A tryptophan, with its broad indole ring, stands out among the helices and loops of the site considered here, on a barrier-to-autointegration factor-like protein from Amblyomma. The binder is a nanobody, numbered sequentially along its chain. All structures and binding outcomes below are computed predictions, not measurements.

Target: MWRGAGGSNGSERHHSLGAVAERGSSRSHRVPCKYPCLEKPAMSTTSEKHRNFVSEPMGDKDVTDIAGIDGDLGTRMKDKGFDKAYIVVGKFLVTGRNRDEFIPWLKDVGGANDEQAEACFQCLNEYCREFC

Starting binder: EVQLQASGGGFVQPGGSLRLSCAASGADFKVVAPGWFRQAPGKEREFVSAIIVPPEELHYYADSVKGRFTISRDNSKNTVYLQMNSLRAEDTATYYCAWVGYNPSGYVYLYWGQGTQVTVSS

The two are predicted to dock like this:
């Protein structure tokens, strides 16, 4: 029975996301998942922007080349000194690649909404598997 | 070769203070974010504080240390400091300095120093 399981509530999570069923509250309905965070990346719809960013070393790319950071959010981040993608990756690494430290910061520094912050976190997390 | 040398740890009673230092030497890289992490026995390493450098210095702190810890740096010595005041038993951990650097090849790296032990106990 899948309904109750993957929803693990434990602290020994992975990073991160929600779990399943009535616990969790996943997105649409239930995709059974033993380690939700690790299994879910393959189910996400990634944008072309996401795929382009993670496909090569970022160089001097603009902050808006990161998935989730549109022109308006990017402008607000540039006003705070975050104009290059590598600066944002630096912040991501300094937070220990930790969702609970990174996402609140992104919302604070640029006013990102939940969807934008999640897209950015996932993009940077995948980027760093290869290039960090 | 990048080398990070952390120092300043020690034993202190609750309510006391310590100042950690971390000096960087070595490789030609652009410094993005010097900072501090800590790890208590049996726990995962967690963020403590960092400075994001370009173009202005922005100072960041974990919620658990805001108001008690202050990060600063001395550019002429390529050194970052962590002033820890009002120390509590839960601050007991090995403290690691870490520097995020950007190298000429376009990669961003997190470099780690060796840890320095901080013990807060009666």
């Amino acid at each position: 029975m899948w309904r109750g399981a993957g929803g693990s509530n434990g602290s020994e999570r992975h990073h991160s996301l929600g779990a399943v069923a009535e616990r969790g509250s996943s997105r649409s309905h239930r995709v059974p998942c033993k380690y939700p965070c690790l299994e879910k990346p393959a189910m996400s719809t990634t944008s072309e922007k996401h795929r382009n960013f993670v496909s090569e070393p970022m160089g001097d790319k603009d902050v808006t080349d990161i998935a989730g950071i549109d022109g308006d959010l990017g402008t607000r981040m540039k006003d705070k000194g975050f104009d290059k993608a590598y600066i944002v990756v630096g912040k991501f690494l300094v937070t220990g690649r930790n969702r609970d430290e990174f996402i609140p910061w992104l919302k604070d520094v640029g006013g990102a909404n939940d969807e934008q912050a999640e897209a950015c976190f996932q993009c940077l997390n995948e980027y760093c598997r290869e290039f960090c | 070769e990048v080398q990070l040398q952390a120092s300043g740890g020690g034993f202190v009673q609750p309510g006391g203070s310590l100042r950690l230092s971390c000096a960087a030497s070595g490789a030609d890289f652009k410094v993005v974010a010097p900072g501090w992490f800590r790890q208590a026995p049996g726990k995962e390493r967690e963020f403590v504080s960092a400075i994001i450098v370009p173009p202005e210095e922005l100072h960041y702190y974990a919620d658990s240390v805001k108001g008690r810890f202050t990060i600063s740096r001395d550019n002429s010595k390529n050194t970052v400091y962590l002033q820890m005041n009002s120390l509590r038993a839960e601050d007991t951990a090995t403290y690691y300095c870490a520097w995020v650097g950007y190298n000429p090849s376009g990669y961003v790296y997190l470099y780690w120093g060796q840890g320095t032990q901080v013990t807060v106990s009666s």

Each design makes substitutions in the template, the best binder so far, and is compared with it. The starting binder is the first template.

Q: Are Ile52 to Leu and Leu110 to Ile worth making in the binder?

A: Not for binding; no change is expected, and the template stays. These substitutions, in CDR2 and CDR3, only move a branch within a hydrophobic side chain. Neither binder has a reliable modelled position on the target.

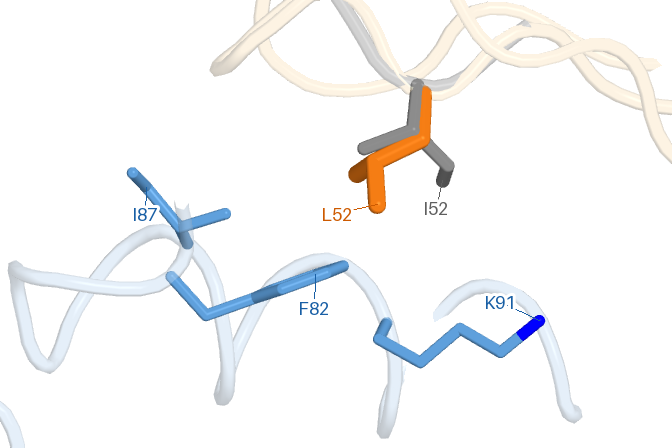
Ile52 to Leu near the target's Phe82, Ile87 and Lys91, with the old side chain gray, the new one orange and target residues blue. Throughout, dashed lines are the polar contacts of just the one model drawn; the text follows the consensus of the predictions, so the two can differ.

Q: What happens to binding with Tyr107 to Leu?

A: It likely goes down, so Tyr107 stays. This CDR3 position loses its aromatic ring and hydroxyl, but the docking is too uncertain to tie the loss to a contact.

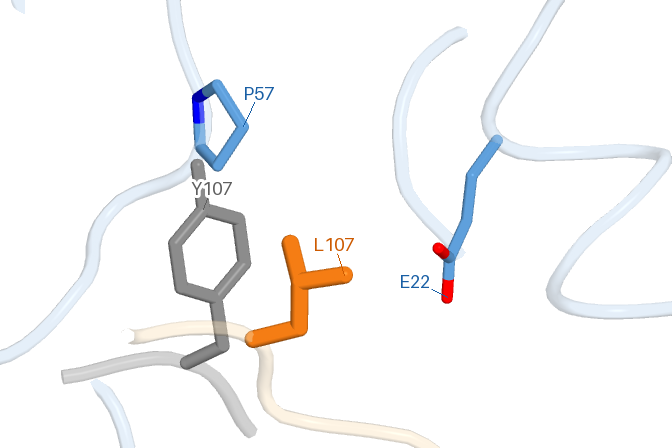
Tyr107 to Leu, with the target's Glu22 and Pro57.

Q: Would you keep or drop Tyr107 to Lys?

A: Either way, predicted binding holds level, and the template stands. Since lysine is tolerated, losing the ring cannot alone explain the leucine result. The binder's placement remains unresolved.

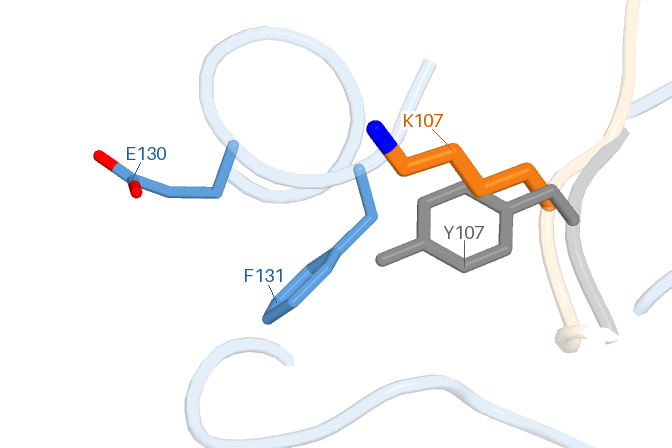
Tyr107 to Lys, with the target's Glu130 and Phe131.

Q: Is Gly106 to Thr worth trying?

A: No gain or loss is expected, so Gly106 remains. Threonine would restrict the CDR3 backbone more than glycine does, but neither version settles convincingly on the target.

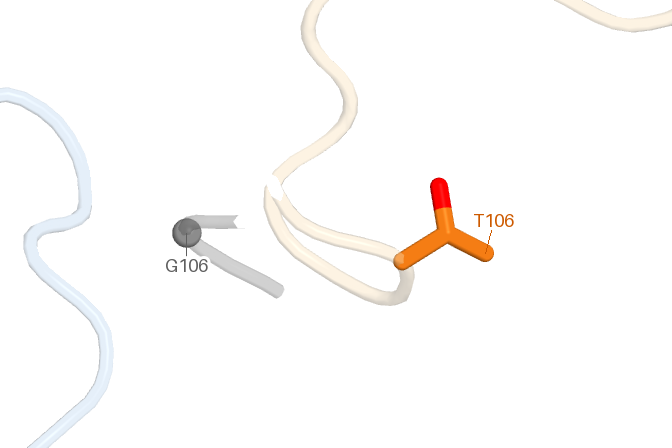
Gly106 to Thr, with no target residue close enough to draw.

Q: How does binding respond to Leu110 to Asp?

A: It likely falls, and Leu110 is retained. A negative charge replaces a hydrophobic side chain in CDR3. Isoleucine was tolerated in a pair, so hydrophobic character may matter here, though there are no dependable contacts to confirm it.

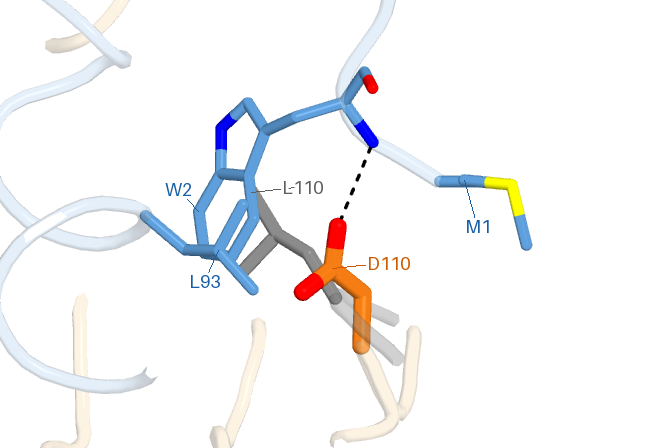
Leu110 to Asp, with the target's Met1, Trp2 and Leu93.

Q: Keep or drop Tyr102 to Phe with Val108 to Met?

A: Predicted binding does not shift, so neither is adopted. CDR3 loses a hydroxyl and gains a longer, more flexible side chain, and the way it meets the target is still unclear.

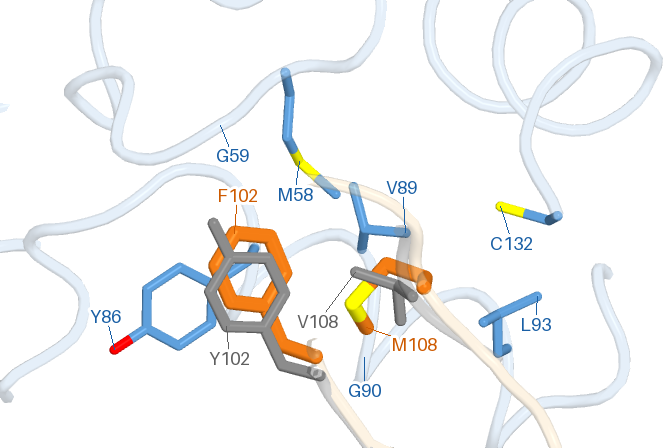
Tyr102 to Phe and Val108 to Met, with target residues including Met58, Gly59, Tyr86 and Val89.

Q: Is Pro34 to Gln worth it?

A: Probably, yes. A large gain in binding is predicted, and this design becomes the template. The binder now has a credible docked position, in which Gln34 of CDR1 just grazes the target's Val94. So light a contact hardly explains the gain. Proline constrains the backbone and lacks an amide hydrogen, so removing it may let this stretch take a more suitable shape.

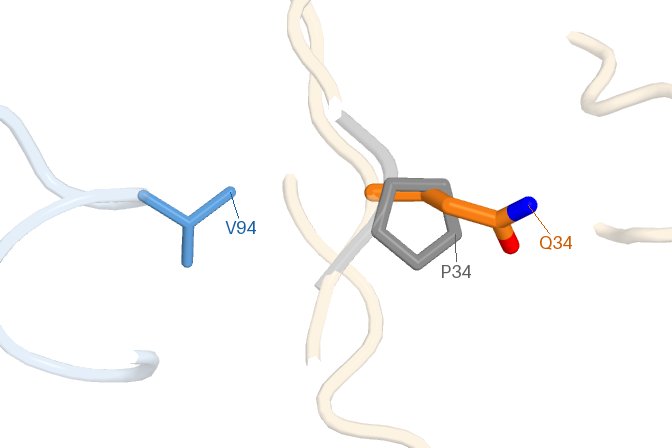
Pro34 to Gln, with the target's Val94.

Q: What happens to binding with Pro54 to Ala and Pro55 to Lys?

A: It likely goes up, and both enter the template. In CDR2, Pro54 rests against the target's Ile87 and Pro55 against its Gly81. Afterwards the binder sits differently, with Ala54 against Gly81 and Lys55 only brushing the target's Lys78 and Gly81. Removing consecutive prolines may free the loop to fit better, but neither substitution can be credited alone.

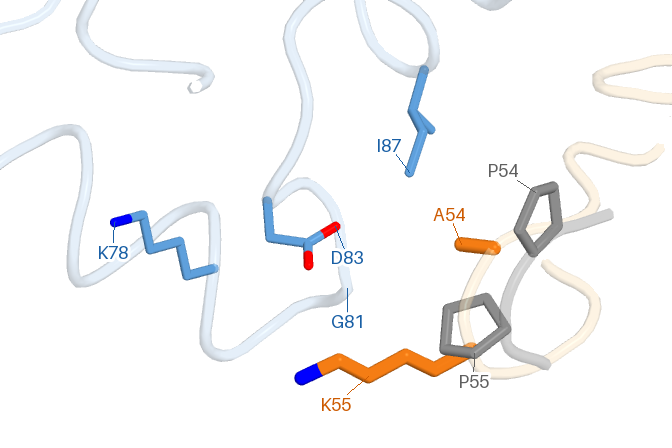
Pro54 to Ala and Pro55 to Lys, with the target's Lys78, Gly81, Asp83 and Ile87.

Q: Would you keep Gly106 to Arg with Tyr109 to Asn?

A: It makes no predicted difference, and the template is unchanged. Gly106 forms a backbone-to-backbone hydrogen bond with the target's Gly59, whereas Arg106 simply leans on that residue as the binder repositions. Asn109, also in CDR3, gives up the faint contact of Tyr109 with the target's Cys132. Neither lost interaction appears essential.

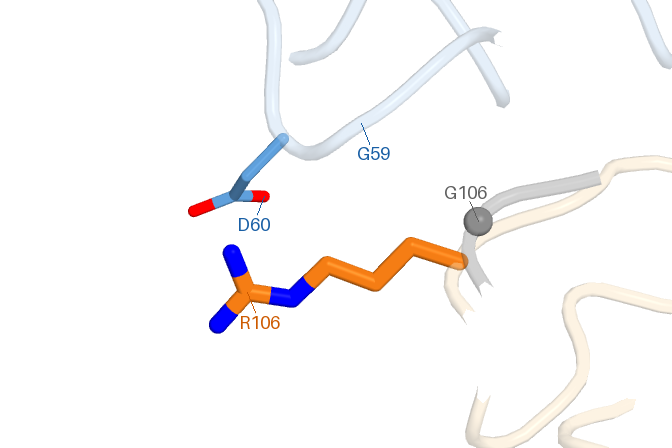
Gly106 to Arg, with the target's Gly59 and Asp60.

Q: Are Val108 to Phe and Tyr109 to Met worth making?

A: Probably not; binding is predicted to fall, and both are discarded. Val108 nestles against the target's Met58, Tyr86 and Val89. Phe108 also reaches Leu93, Tyr127 and Cys132 and forms a backbone hydrogen bond with Phe131, while Met109 has no lasting contact.

The binder moves, however. Its Lys30 now lies against Tyr86, but its Tyr102, Gly106 and Tyr107 lose contacts with the target loop carrying Pro57 and Gly59. The larger ring may gain its contacts at its neighbours' expense, though the pair does not isolate it.

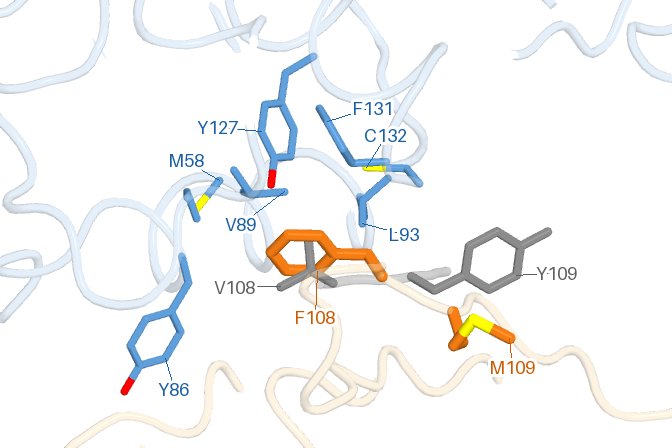
Val108 to Phe and Tyr109 to Met, with target residues including Met58, Tyr86, Tyr127 and Phe131.

Q: What do Lys30 to Arg and Tyr109 to Lys do to binding?

A: It likely stays put, as does the template. In CDR1, Arg30 hydrogen-bonds to the target's Tyr86 just as Lys30 does, despite some movement of the binder, so either donor seems to serve. Lys109 loses the marginal contact with Cys132.

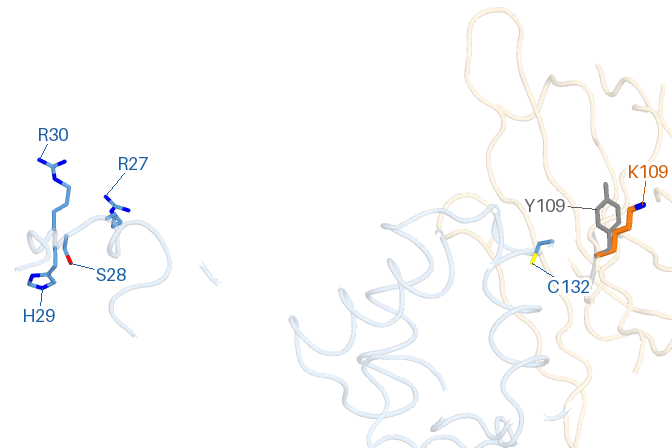
Tyr109 to Lys, with the target's Arg27, Ser28, His29, Arg30 and Cys132.

Q: Keep or drop Gln34 to Ser with Tyr102 to Leu?

A: Either way, computed binding is similar, so the template carries on. Ser34 skims the target's Val94 as Gln34 does, which fits the idea that removing proline is what counts. Tyr102 hydrogen-bonds to the backbone of the target's Gly59 and lies against Gly59 and Tyr86, while Leu102 keeps only the Tyr86 contact.

Elsewhere, the binder's Ile52 loses Phe82 and its Val108 loses Tyr86. New contacts may compensate: Lys30 settles against Tyr86, and Gly106 forms a backbone hydrogen bond with Met58.

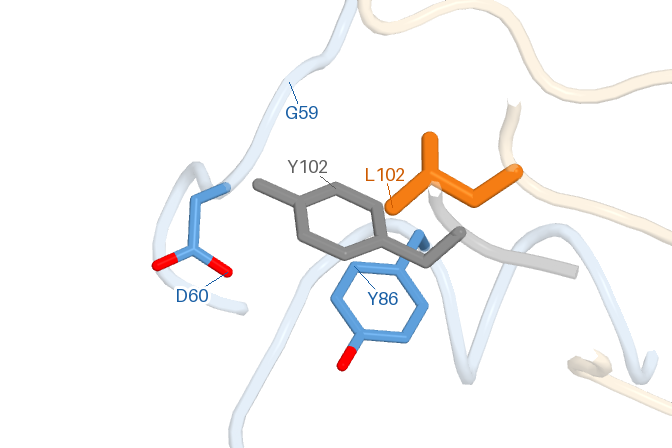
Tyr102 to Leu, with the target's Gly59, Asp60 and Tyr86.

Q: Is Ala98 to Glu worth it?

A: Not for binding; no change is expected, and Ala98 stays. At the base of CDR3, alanine scarcely reaches the target's Val94, while the longer glutamate presses against it. The binder shifts, and its framework residue Phe37 loses contact with Val94, Thr95 and Gly96. The gain and loss may cancel.

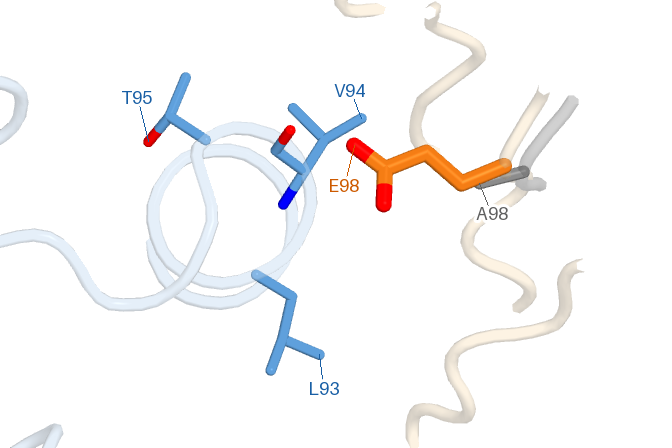
Ala98 to Glu, with the target's Leu93, Val94 and Thr95.

Q: What happens to binding with Ile52 to Trp?

A: It likely drops sharply, and the substitution is rejected. Ile52 fits against the target's Phe82 and Lys91. Tryptophan adds Ile87 and Gly90, but the binder is displaced. Its Gly106 gains a hydrogen bond to Tyr127 and its Val108 reaches Leu93, while its Ala33 leaves Val94 and its Phe37 leaves Thr95 and Gly96. The indole is probably too bulky to let the rest of the binder lie properly along the helix.

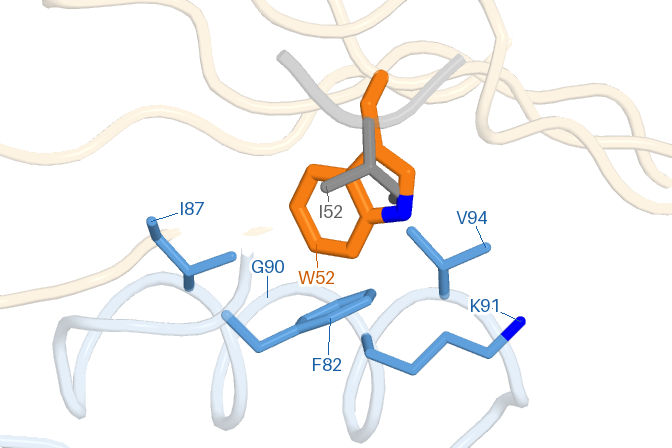
Ile52 to Trp, with the target's Phe82, Ile87, Gly90, Lys91 and Val94.

Q: Would you keep Ile52 to Asn with Tyr109 to His?

A: Predicted binding is about the same, so neither is carried forward. Asn52 trades the close fit of isoleucine for glancing contacts with the target's Phe82, Ile87, Gly90 and Lys91. His109 brushes Phe131 and Cys132, much as Tyr109 brushes Cys132. Position 52 seems to tolerate polarity better than bulk.

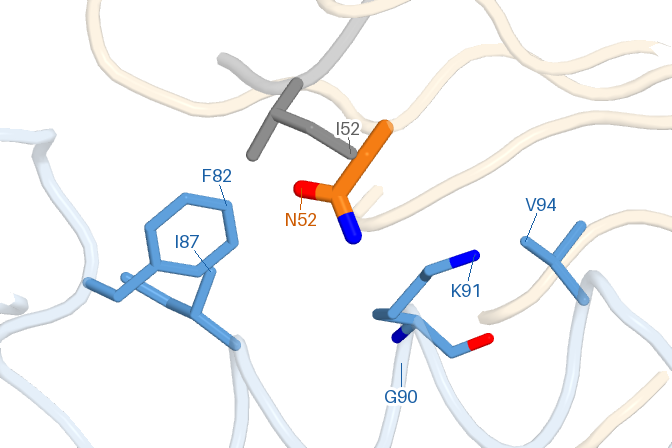
Ile52 to Asn, with the target's Phe82, Ile87, Gly90, Lys91 and Val94.

Q: Are Ile52 to Val and Leu58 to Ile worth making?

A: Probably, yes. A gain in binding is predicted, and both join the template. These CDR2 positions keep their partners: Val52 meets the target's Phe82 and Lys91, and Ile58 meets Phe82. The binder adjusts its position, so compact, branched side chains may sit more snugly around that aromatic ring. The contacts do not show why, or which substitution helps.

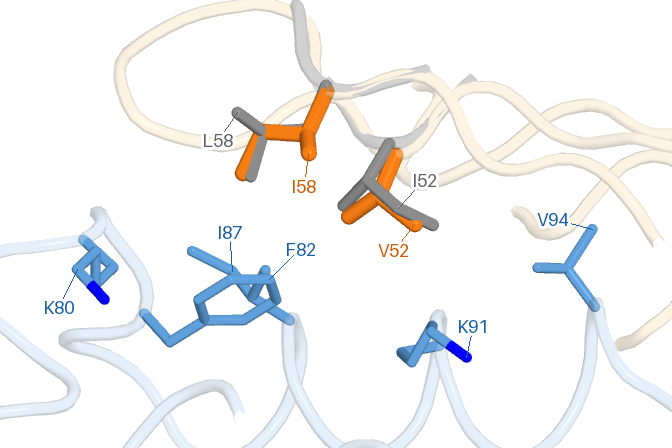
Ile52 to Val and Leu58 to Ile, with the target's Lys80, Phe82, Ile87, Lys91 and Val94.

Q: How does binding fare with Ala50 to Leu and Gly106 to Arg?

A: It likely falls a long way, and the template is kept. Leu50 in CDR2 touches the target's Val94 as Ala50 does, but Arg106 loses the backbone hydrogen bond to Gly59 and finds no stable partner. As the binder moves, its Ala33 leaves Val94 and its Phe37 leaves Thr95 and Gly96. Its Phe37 and Arg45 now meet the target's Trp2, and its Lys30 rests on Tyr86.

Arg106 was tolerated in an earlier pair, which makes crowding by Leu50 the likelier cause, although leucine is never tested alone.

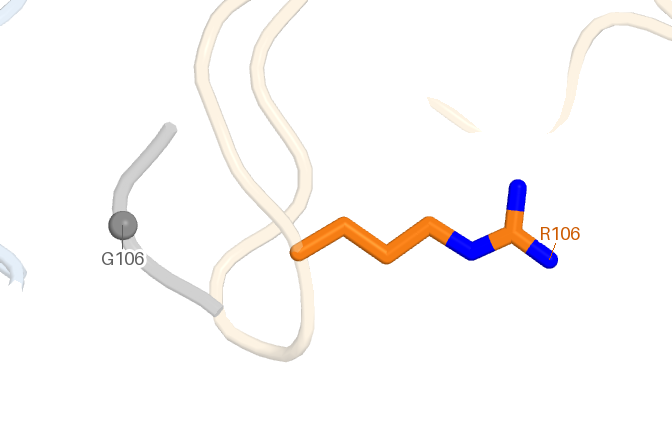
Gly106 to Arg, with no target residue close enough to draw.

Q: Keep or drop Tyr102 to Gln with Tyr109 to Ala?

A: Drop it; predicted binding suffers. Gln102 preserves the hydrogen bond to the target's Gly59 backbone and the contact with Tyr86, but no longer lies against Gly59. The binder's Gly106 also loses its bond to Gly59. Ala109 grazes Leu93, where Tyr109 has no consistent partner in this template. Since Leu102 was tolerated in a pair, a hydrophobic side chain may matter more at position 102 than the hydrogen bond, though Ala109 could contribute.

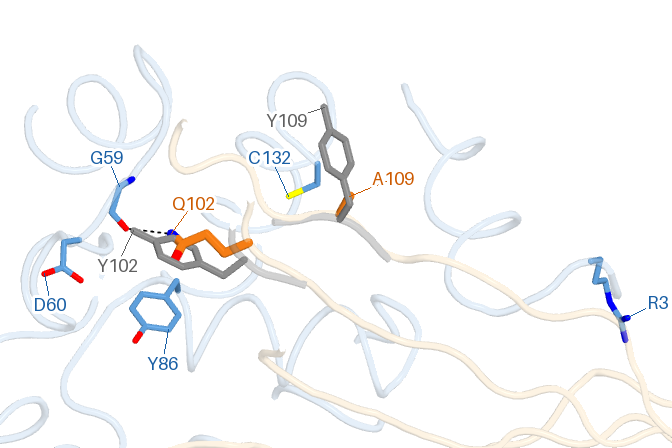
Tyr102 to Gln and Tyr109 to Ala, with target residues including Gly59, Tyr86 and Cys132.

The best design overall carries Pro34 to Gln, Ile52 to Val, Pro54 to Ala, Pro55 to Lys and Leu58 to Ile. It is predicted to bind far better than the starting binder, with a confidently modelled interface.

Final binder: EVQLQASGGGFVQPGGSLRLSCAASGADFKVVAQGWFRQAPGKEREFVSAIVVAKEEIHYYADSVKGRFTISRDNSKNTVYLQMNSLRAEDTATYYCAWVGYNPSGYVYLYWGQGTQVTVSS

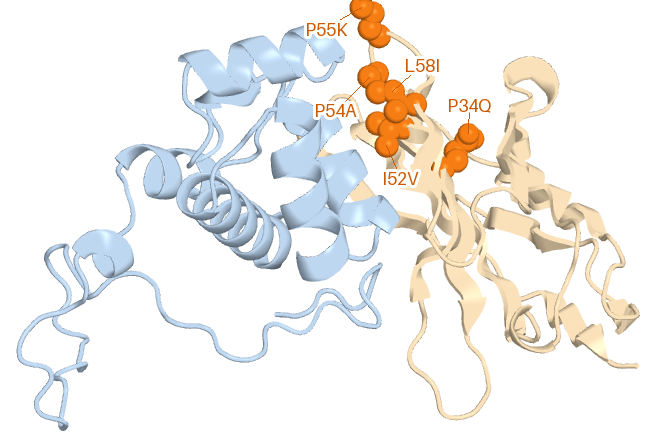
The whole final complex, with the target pale blue, the binder pale orange and side chains that differ from the start as orange spheres.

The predictions favor a largely hydrophobic binder surface lying close along the target's helix around Gly90 and Val94. The binder's Ala33, Ala50, Val100 and Phe37 gather around Val94, and its Phe37 and Phe47 cover Thr95. Its Tyr60 lies against Lys91 and Trp105 and hydrogen-bonds to the latter. In CDR2, compact Val52 and Ile58 suit the target's Phe82, with small Ala54 against Gly81.

At the target's Tyr86, the predictions favor a hydrogen-bond donor at binder position 30, supported by Val32 and a sizeable hydrophobic side chain such as Tyr102. The target loop from Pro57 to Gly59 is held by the binder's Tyr102, Gly106, Tyr107 and Val108, whereas position 109 contributes little contact.

The predictions disfavor proline at binder position 34, the proline pair at 54 and 55, and tryptophan at 52. Less certainly, they disfavor larger side chains at 50 and 108 and aspartate at 110. Extra contacts at one position appear to be of little use when they unseat the rest of the binder.